# Mutating a minibinder against dihydrolipoamide acetyltransferase

The target is dihydrolipoamide acetyltransferase from Micrococcales, possibly a single domain of it.

Target sequence: MSDPVRVHTSSDASRVGVAPVFVLVHGIGASHRYFGRLHDELARHGDVHAVDLPGFGGLPRPDGPRSIAQLADALASRLDALGVAGAVLVGHSMGAQVVVELAVRHPALVSHLVLLGPVTDPERSSPVVQAWDLFRDMLREPPSANVLVLADYLRCGPRWYLTELPAMLRYPTLDAVRRAPCPVLVVRGADDPVARARWAARVAAAAADGRLLEVAGARHVVQHRRPQETATAITAFVGRRAPSGRSATGRPRDPGGDGHAAPA

Starting binder, the first template: SDAEREFLRELGELLRAVARARARGDDEEEAFALFERLFNILAKHNPGPLRDFFSQRIAEPDEDDTEAERRARQLDRDFLDQ

In silico complex, binder last:
Amino acid sequence: MSDPVRVHTSSDASRVGVAPVFVLVHGIGASHRYFGRLHDELARHGDVHAVDLPGFGGLPRPDGPRSIAQLADALASRLDALGVAGAVLVGHSMGAQVVVELAVRHPALVSHLVLLGPVTDPERSSPVVQAWDLFRDMLREPPSANVLVLADYLRCGPRWYLTELPAMLRYPTLDAVRRAPCPVLVVRGADDPVARARWAARVAAAAADGRLLEVAGARHVVQHRRPQETATAITAFVGRRAPSGRSATGRPRDPGGDGHAAPA
Amino acid sequence: SDAEREFLRELGELLRAVARARARGDDEEEAFALFERLFNILAKHNPGPLRDFFSQRIAEPDEDDTEAERRARQLDRDFLDQ
Repeated sequence: MSDPVRVHTSSDASRVGVAPVFVLVHGIGASHRYFGRLHDELARHGDVHAVDLPGFGGLPRPDGPRSIAQLADALASRLDALGVAGAVLVGHSMGAQVVVELAVRHPALVSHLVLLGPVTDPERSSPVVQAWDLFRDMLREPPSANVLVLADYLRCGPRWYLTELPAMLRYPTLDAVRRAPCPVLVVRGADDPVARARWAARVAAAAADGRLLEVAGARHVVQHRRPQETATAITAFVGRRAPSGRSATGRPRDPGGDGHAAPA
Repeated sequence: SDAEREFLRELGELLRAVARARARGDDEEEAFALFERLFNILAKHNPGPLRDFFSQRIAEPDEDDTEAERRARQLDRDFLDQ
């Protein structure tokens, strides 16, 4: 039996042409819920799937620990069942580890990686130091973010949180990012005490095609505090692959057939 | 249950203390005291998972650790020594 992954989808069947598909993956203890603002912003640009990983968001706790690879494979299976391929995977915190691992193991599913506040800096991987960094972050996050995260921690319970914490702390994030088969954007809040500037720069530099962006006025939960800036960064990153300047813009001599525009 | 109600009550009291600390601004001493309360609440209600986790090796102190980070590592060691 596969571990259940729950998906919360926004899509618009009326969209014309190829629109991107975004997949939003939460960190340890959290759920799709702290992505709600970013979800809504990205839904203006393409289909969005915000997920709940096994044991989180109110889903049943698995019967034992799950590695980052096991979480990635469970998510990949769910995306396959949805017919998703070539998606933009957006992972926050531990979710950054899950999406990188997914891209390495299942490259056909992924076109771009976006890593929001990636963890775990090996120099700060002590469990209590990590917990302290998160607690310090909480003291300066907006109360609305704190309510969402605390409610999710209660849904997850401390037993599952502590069962999964070693997987996050031990995951070799830099090695995995070095193997990423697609462009990587690292985003951090400029005041993020968890994903510090030096660490985030190392993560971006590890990718063959990596970039780093800092978002002013945000901390660890950057997608909640600065959802428009985060969405703009993501869509600009994806759009850097726009068609080349082959005069596609503004040049439509109308082909001789019936020189008037068809709707489109 | 009575245990679940007590856990939620202790968390509620902690959350109110956090709100007051946010209103007063940055005081690292107060922030760490609140963090320690949270740790103790979790350890009281979930000692097995915490002990299982802390049976792993804990990294040695880093020369770049802040005072709070050194105290956090000491909290790990004190818990394991019980």

All the complexes here are computer models, and every binding outcome is predicted from them, not measured.

## V18->I

With V18->I, predicted binding is on par with the template's. The starting binder has no reliable placement on the target, so there are no old contacts to compare. In the mutant, I18 in binder helix 1 rests against the target's hydrophobic F135, M138 and L139. The match is chemically reasonable but brings no clear gain, and V18 stays.

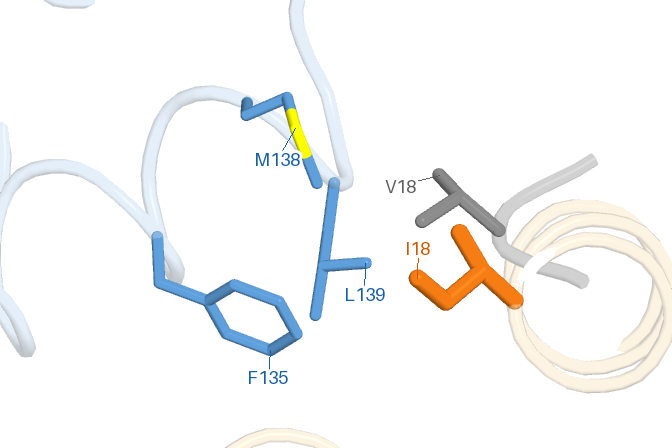
V18->I near target F135, M138 and L139, with the old side chain gray, the new one orange and target residues blue. Only one of the repeated predictions is pictured each time, with dashes for its possible hydrogen bonds; the text follows the consensus of the predictions, so the two can differ.

## F35->Y

The F35->Y mutant's computed affinity sinks below the template's. The mutation adds a hydroxyl to a ring in binder helix 2. Neither version settles convincingly on the target, so contacts cannot explain the drop. F35 is retained.

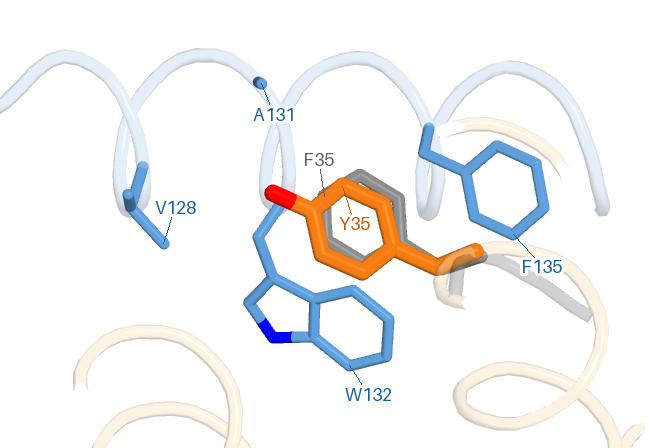
F35->Y with target V128, A131, W132 and F135.

## F53->V

Against the template, F53->V is predicted to make a far better binder. Where the placement was uncertain, V53 in binder helix 3 now nestles among target P127, L162, L165 and P166. This nonpolar patch probably accommodates a compact, branched side chain more easily than a large ring. The mutant becomes the template.

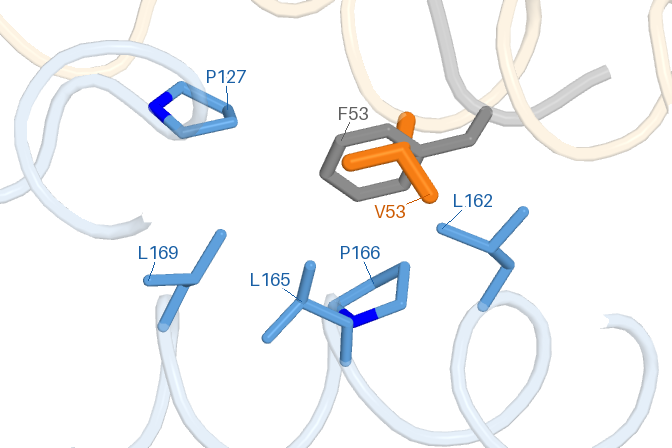
F53->V among target P127, L162, L165, P166 and L169.

## R57->F

R57->F gives much tighter modelled binding than the template. The arginine, in a binder loop, has no consistent partner, whereas phenylalanine lies against target P127, P166, L169 and R170. The ring seems to extend the hydrophobic contact around binder V53, outweighing a lost contact between binder F7 and target P158. F57 joins V53 in the template.

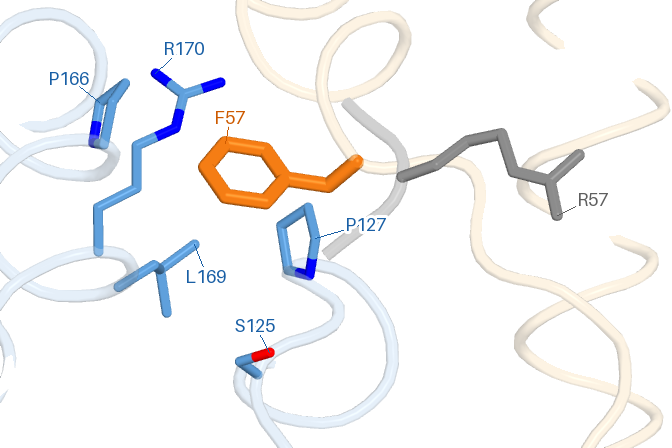
R57->F beside target S125, P127, P166, L169 and R170.

## R73->H

The R73->H mutant's predicted affinity stays about level with the template's. Both side chains lean on target V129 from binder helix 4, suggesting that this contact does not specifically need arginine. The template keeps R73.

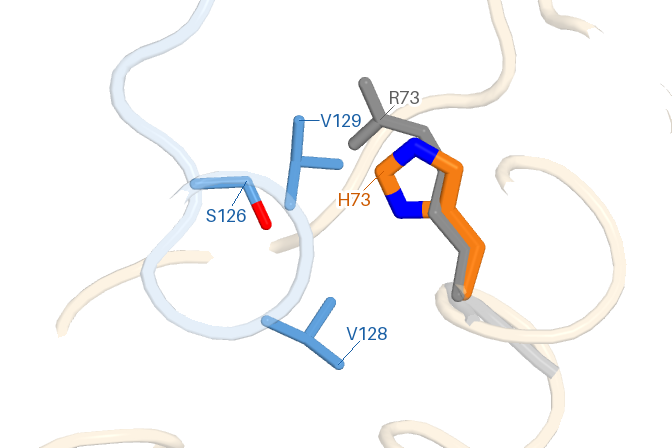
R73->H near target S126, V128 and V129.

## F32->V

Compared with the template, F32->V is expected to leave a far poorer binder. This position in binder helix 2 touches target W132 before and after, but valine presumably covers much less of the broad tryptophan ring. A contact can persist while losing much of its value. F32 stays.

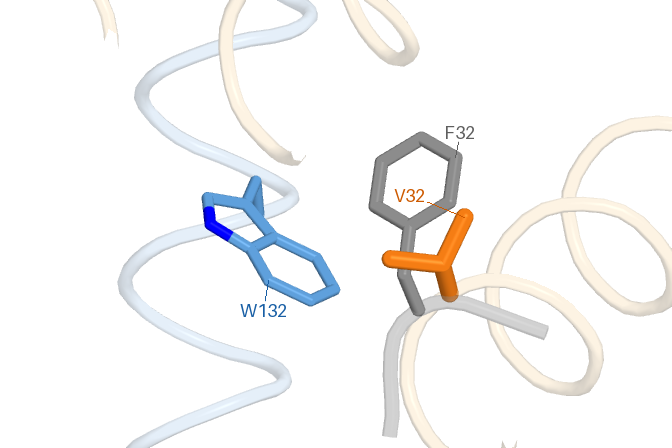
F32->V beside target W132.

## A31->P

With A31->P, computed binding is far looser than the template's. Alanine sits against target W132, while proline meets target L139 instead. Binder D26 also loses its salt bridge to target R140, and binder V53 parts from target L165. Proline cannot donate a backbone hydrogen bond, so it may distort binder helix 2 and shift the wider interface. The mutation is dropped.

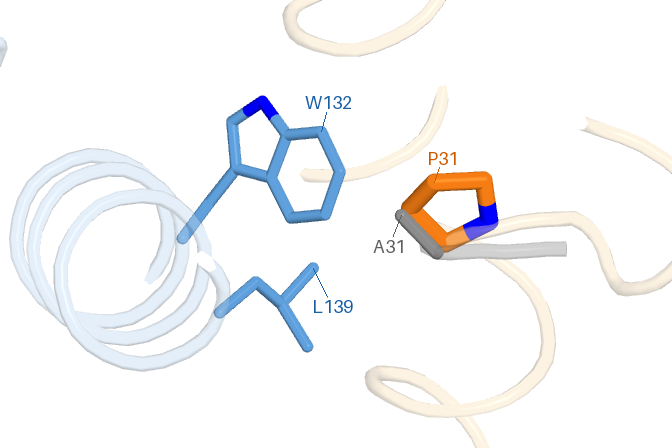
A31->P with target W132 and L139.

## F54->V

The modelled affinity of F54->V roughly matches the template's. Phenylalanine in binder helix 3 contacts target P127 and V128, whereas valine only grazes P127. Meanwhile, binder F7 regains target P158, which may offset the loss. The template is unchanged.

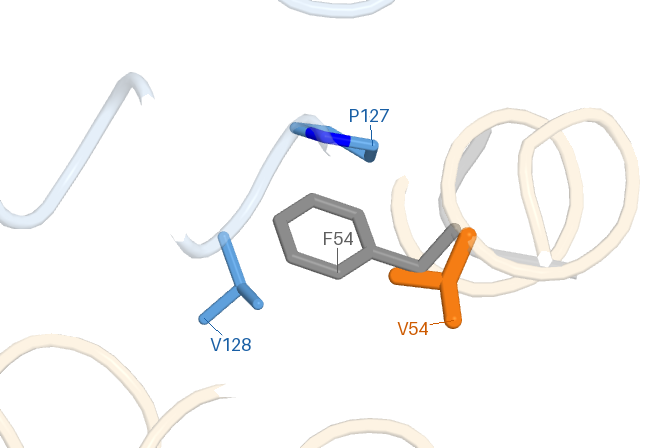
F54->V next to target P127 and V128.

## F35->Y and A68->R

Together, F35->Y and A68->R are predicted to make a much weaker binder than the template. Beforehand, binder F35 lies among target V128, A131, W132 and F135, and A68 in binder helix 4 touches W132. Afterward, the binder cannot be placed reliably.

Burying a hydroxyl could be costly, as could crowding the tryptophan with a long, charged arginine. F35->Y is unfavorable alone in the starting binder, but each mutation's share here is unknown. Neither is kept.

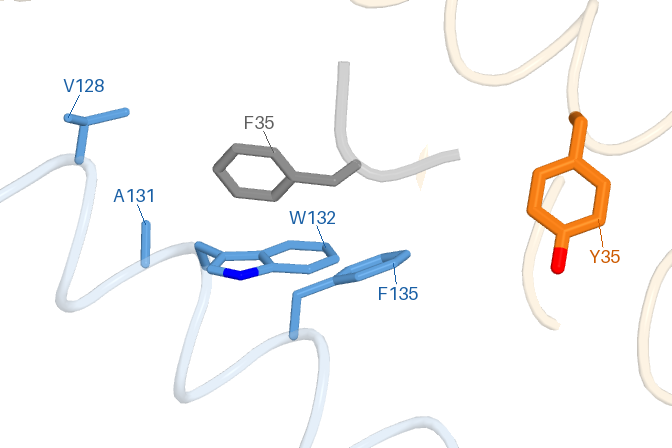
F35->Y, with the mutant overlaid on the template's pose, near target V128, A131, W132 and F135.

## E28->R

E28->R gives far looser predicted binding than the template. The glutamate in binder helix 2 only brushes target W132, yet with arginine the whole binding arrangement becomes uncertain. So slight a contact does not explain the result, though reversing the charge may create repulsion from target arginines such as R140. E28 remains.

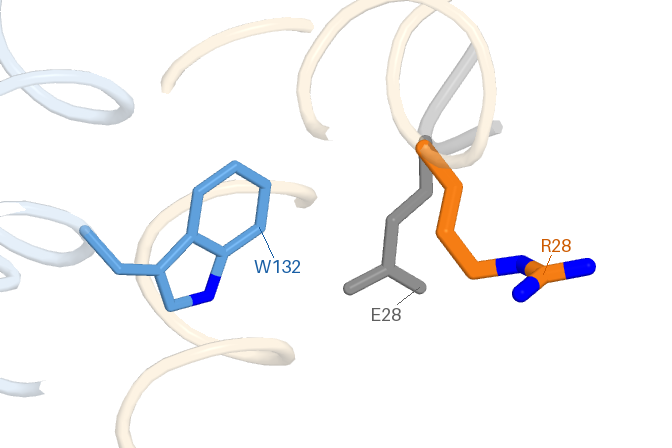
E28->R near target W132, with the mutant superimposed on the template's pose.

## Q56->N

The Q56->N mutant's affinity is expected to fall below the template's. Glutamine in binder helix 3 forms a hydrogen bond with target R170, which asparagine hardly reaches. Both carry an amide, so the likely problem is that asparagine is one carbon shorter. Q56 stays.

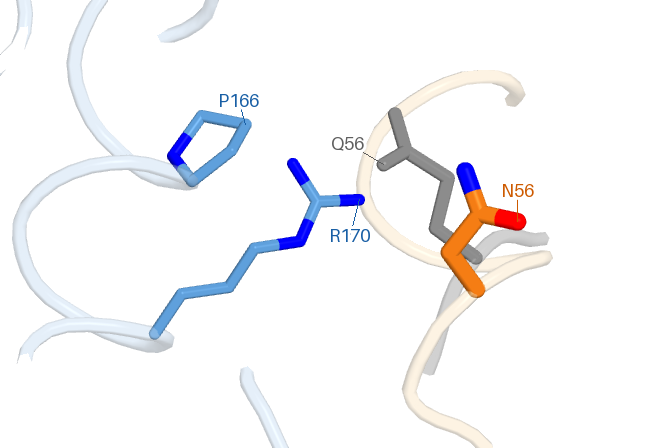
Q56->N with target P166 and R170.

## F54->L

Against the template, F54->L is predicted to yield a better binder. Leucine keeps the contact with target P127 but gives up the one with V128. Binder F35 also leaves target V128, and binder V53 leaves target L165.

These losses do not account for a gain. Perhaps leucine fits more comfortably than the rigid ring while retaining the reach that valine lacks. L54 enters the template alongside V53 and F57.

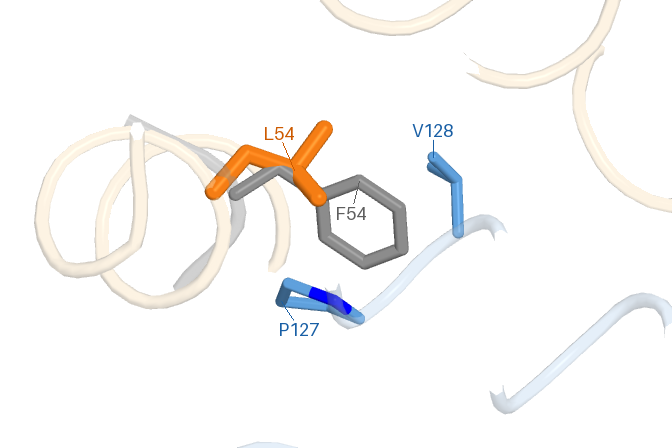
F54->L next to target P127 and V128.

## V53->F and E69->D

With V53->F and E69->D, modelled binding is far looser than the template's. Binder F53 keeps valine's contacts with target P127, L162 and P166 and adds L165. In binder helix 4, D69 preserves glutamate's salt bridges to target R124 and R196 and remains near the like-charged D133. It also gains a salt bridge to target R136 and a hydrogen bond to W132.

Elsewhere, binder V18, E28 and F35 pick up target F135, R136 and V128, respectively, while binder N46, P49 and A72 lose target P158, L162 and V128. The restored ring may tilt the binder, consistent with the earlier benefit of F53->V, but the two mutations are not separated here. Both are discarded.

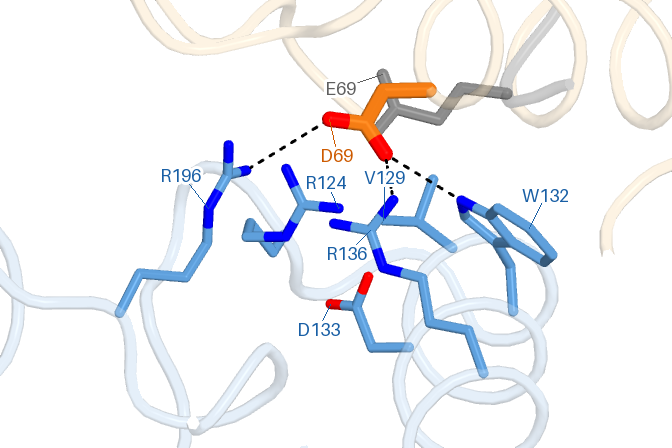
E69->D among target R124, V129, W132, D133, R136 and R196.

## D26->P and R73->K

The predicted affinity of the mutant carrying D26->P and R73->K rises above the template's. In a binder loop, D26 lies against target R140 and forms a salt bridge with it, whereas P26 engages it through a backbone hydrogen bond. Binder K73 touches target V129, as arginine does. Proline may steady the loop, although neither mutation is tested alone and the credit cannot be assigned. Both are carried forward.

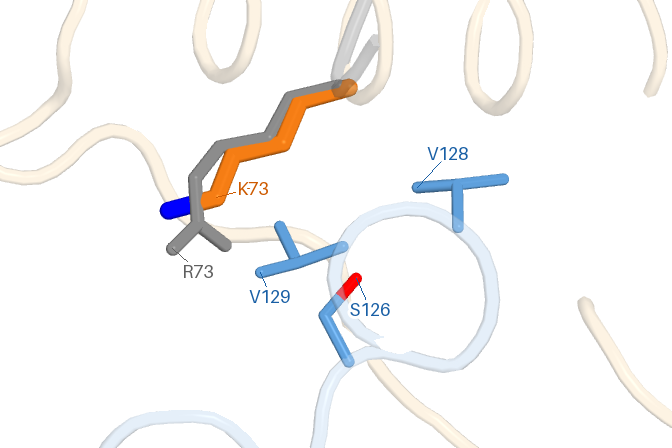
R73->K near target S126, V128 and V129.

## D26->P, F53->V, F54->L, R57->F and R73->K together

The best design of the series carries these five mutations. It has a confidently modelled interface and is predicted to bind far better than the starting binder.

Final sequence: SDAEREFLRELGELLRAVARARARGPDEEEAFALFERLFNILAKHNPGPLRDVLSQFIAEPDEDDTEAERRAKQLDRDFLDQ

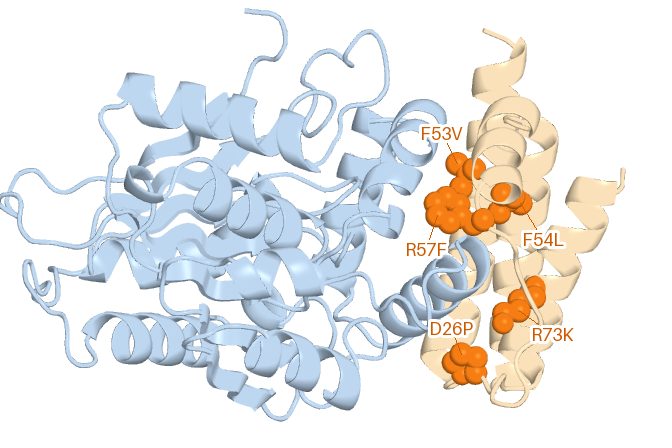
The whole final complex, with the target pale blue, the binder pale orange and side chains that differ from the start as orange spheres.

The predictions favor a binder that covers two largely hydrophobic areas with side chains of suitable size. Around target P127, L162, P166 and L169, they prefer a small valine at binder position 53, a medium leucine at 54 and an aromatic ring at 57. Around target W132 and F135, they support keeping binder F32 and F35, with small alanines at 31 and, less certainly, 68.

Among the polar contacts, the favored binder has Q56 long enough to reach target R170 and E69 paired with target R124. It also retains an acidic E28. Binder position 73 appears tolerant, and P26 and K73 are supported only as a pair. The predictions argue against proline at binder position 31, a hydroxyl on the ring at 35, a positive charge at 28, a bulky ring at 53 and shortened side chains at 32 or 56.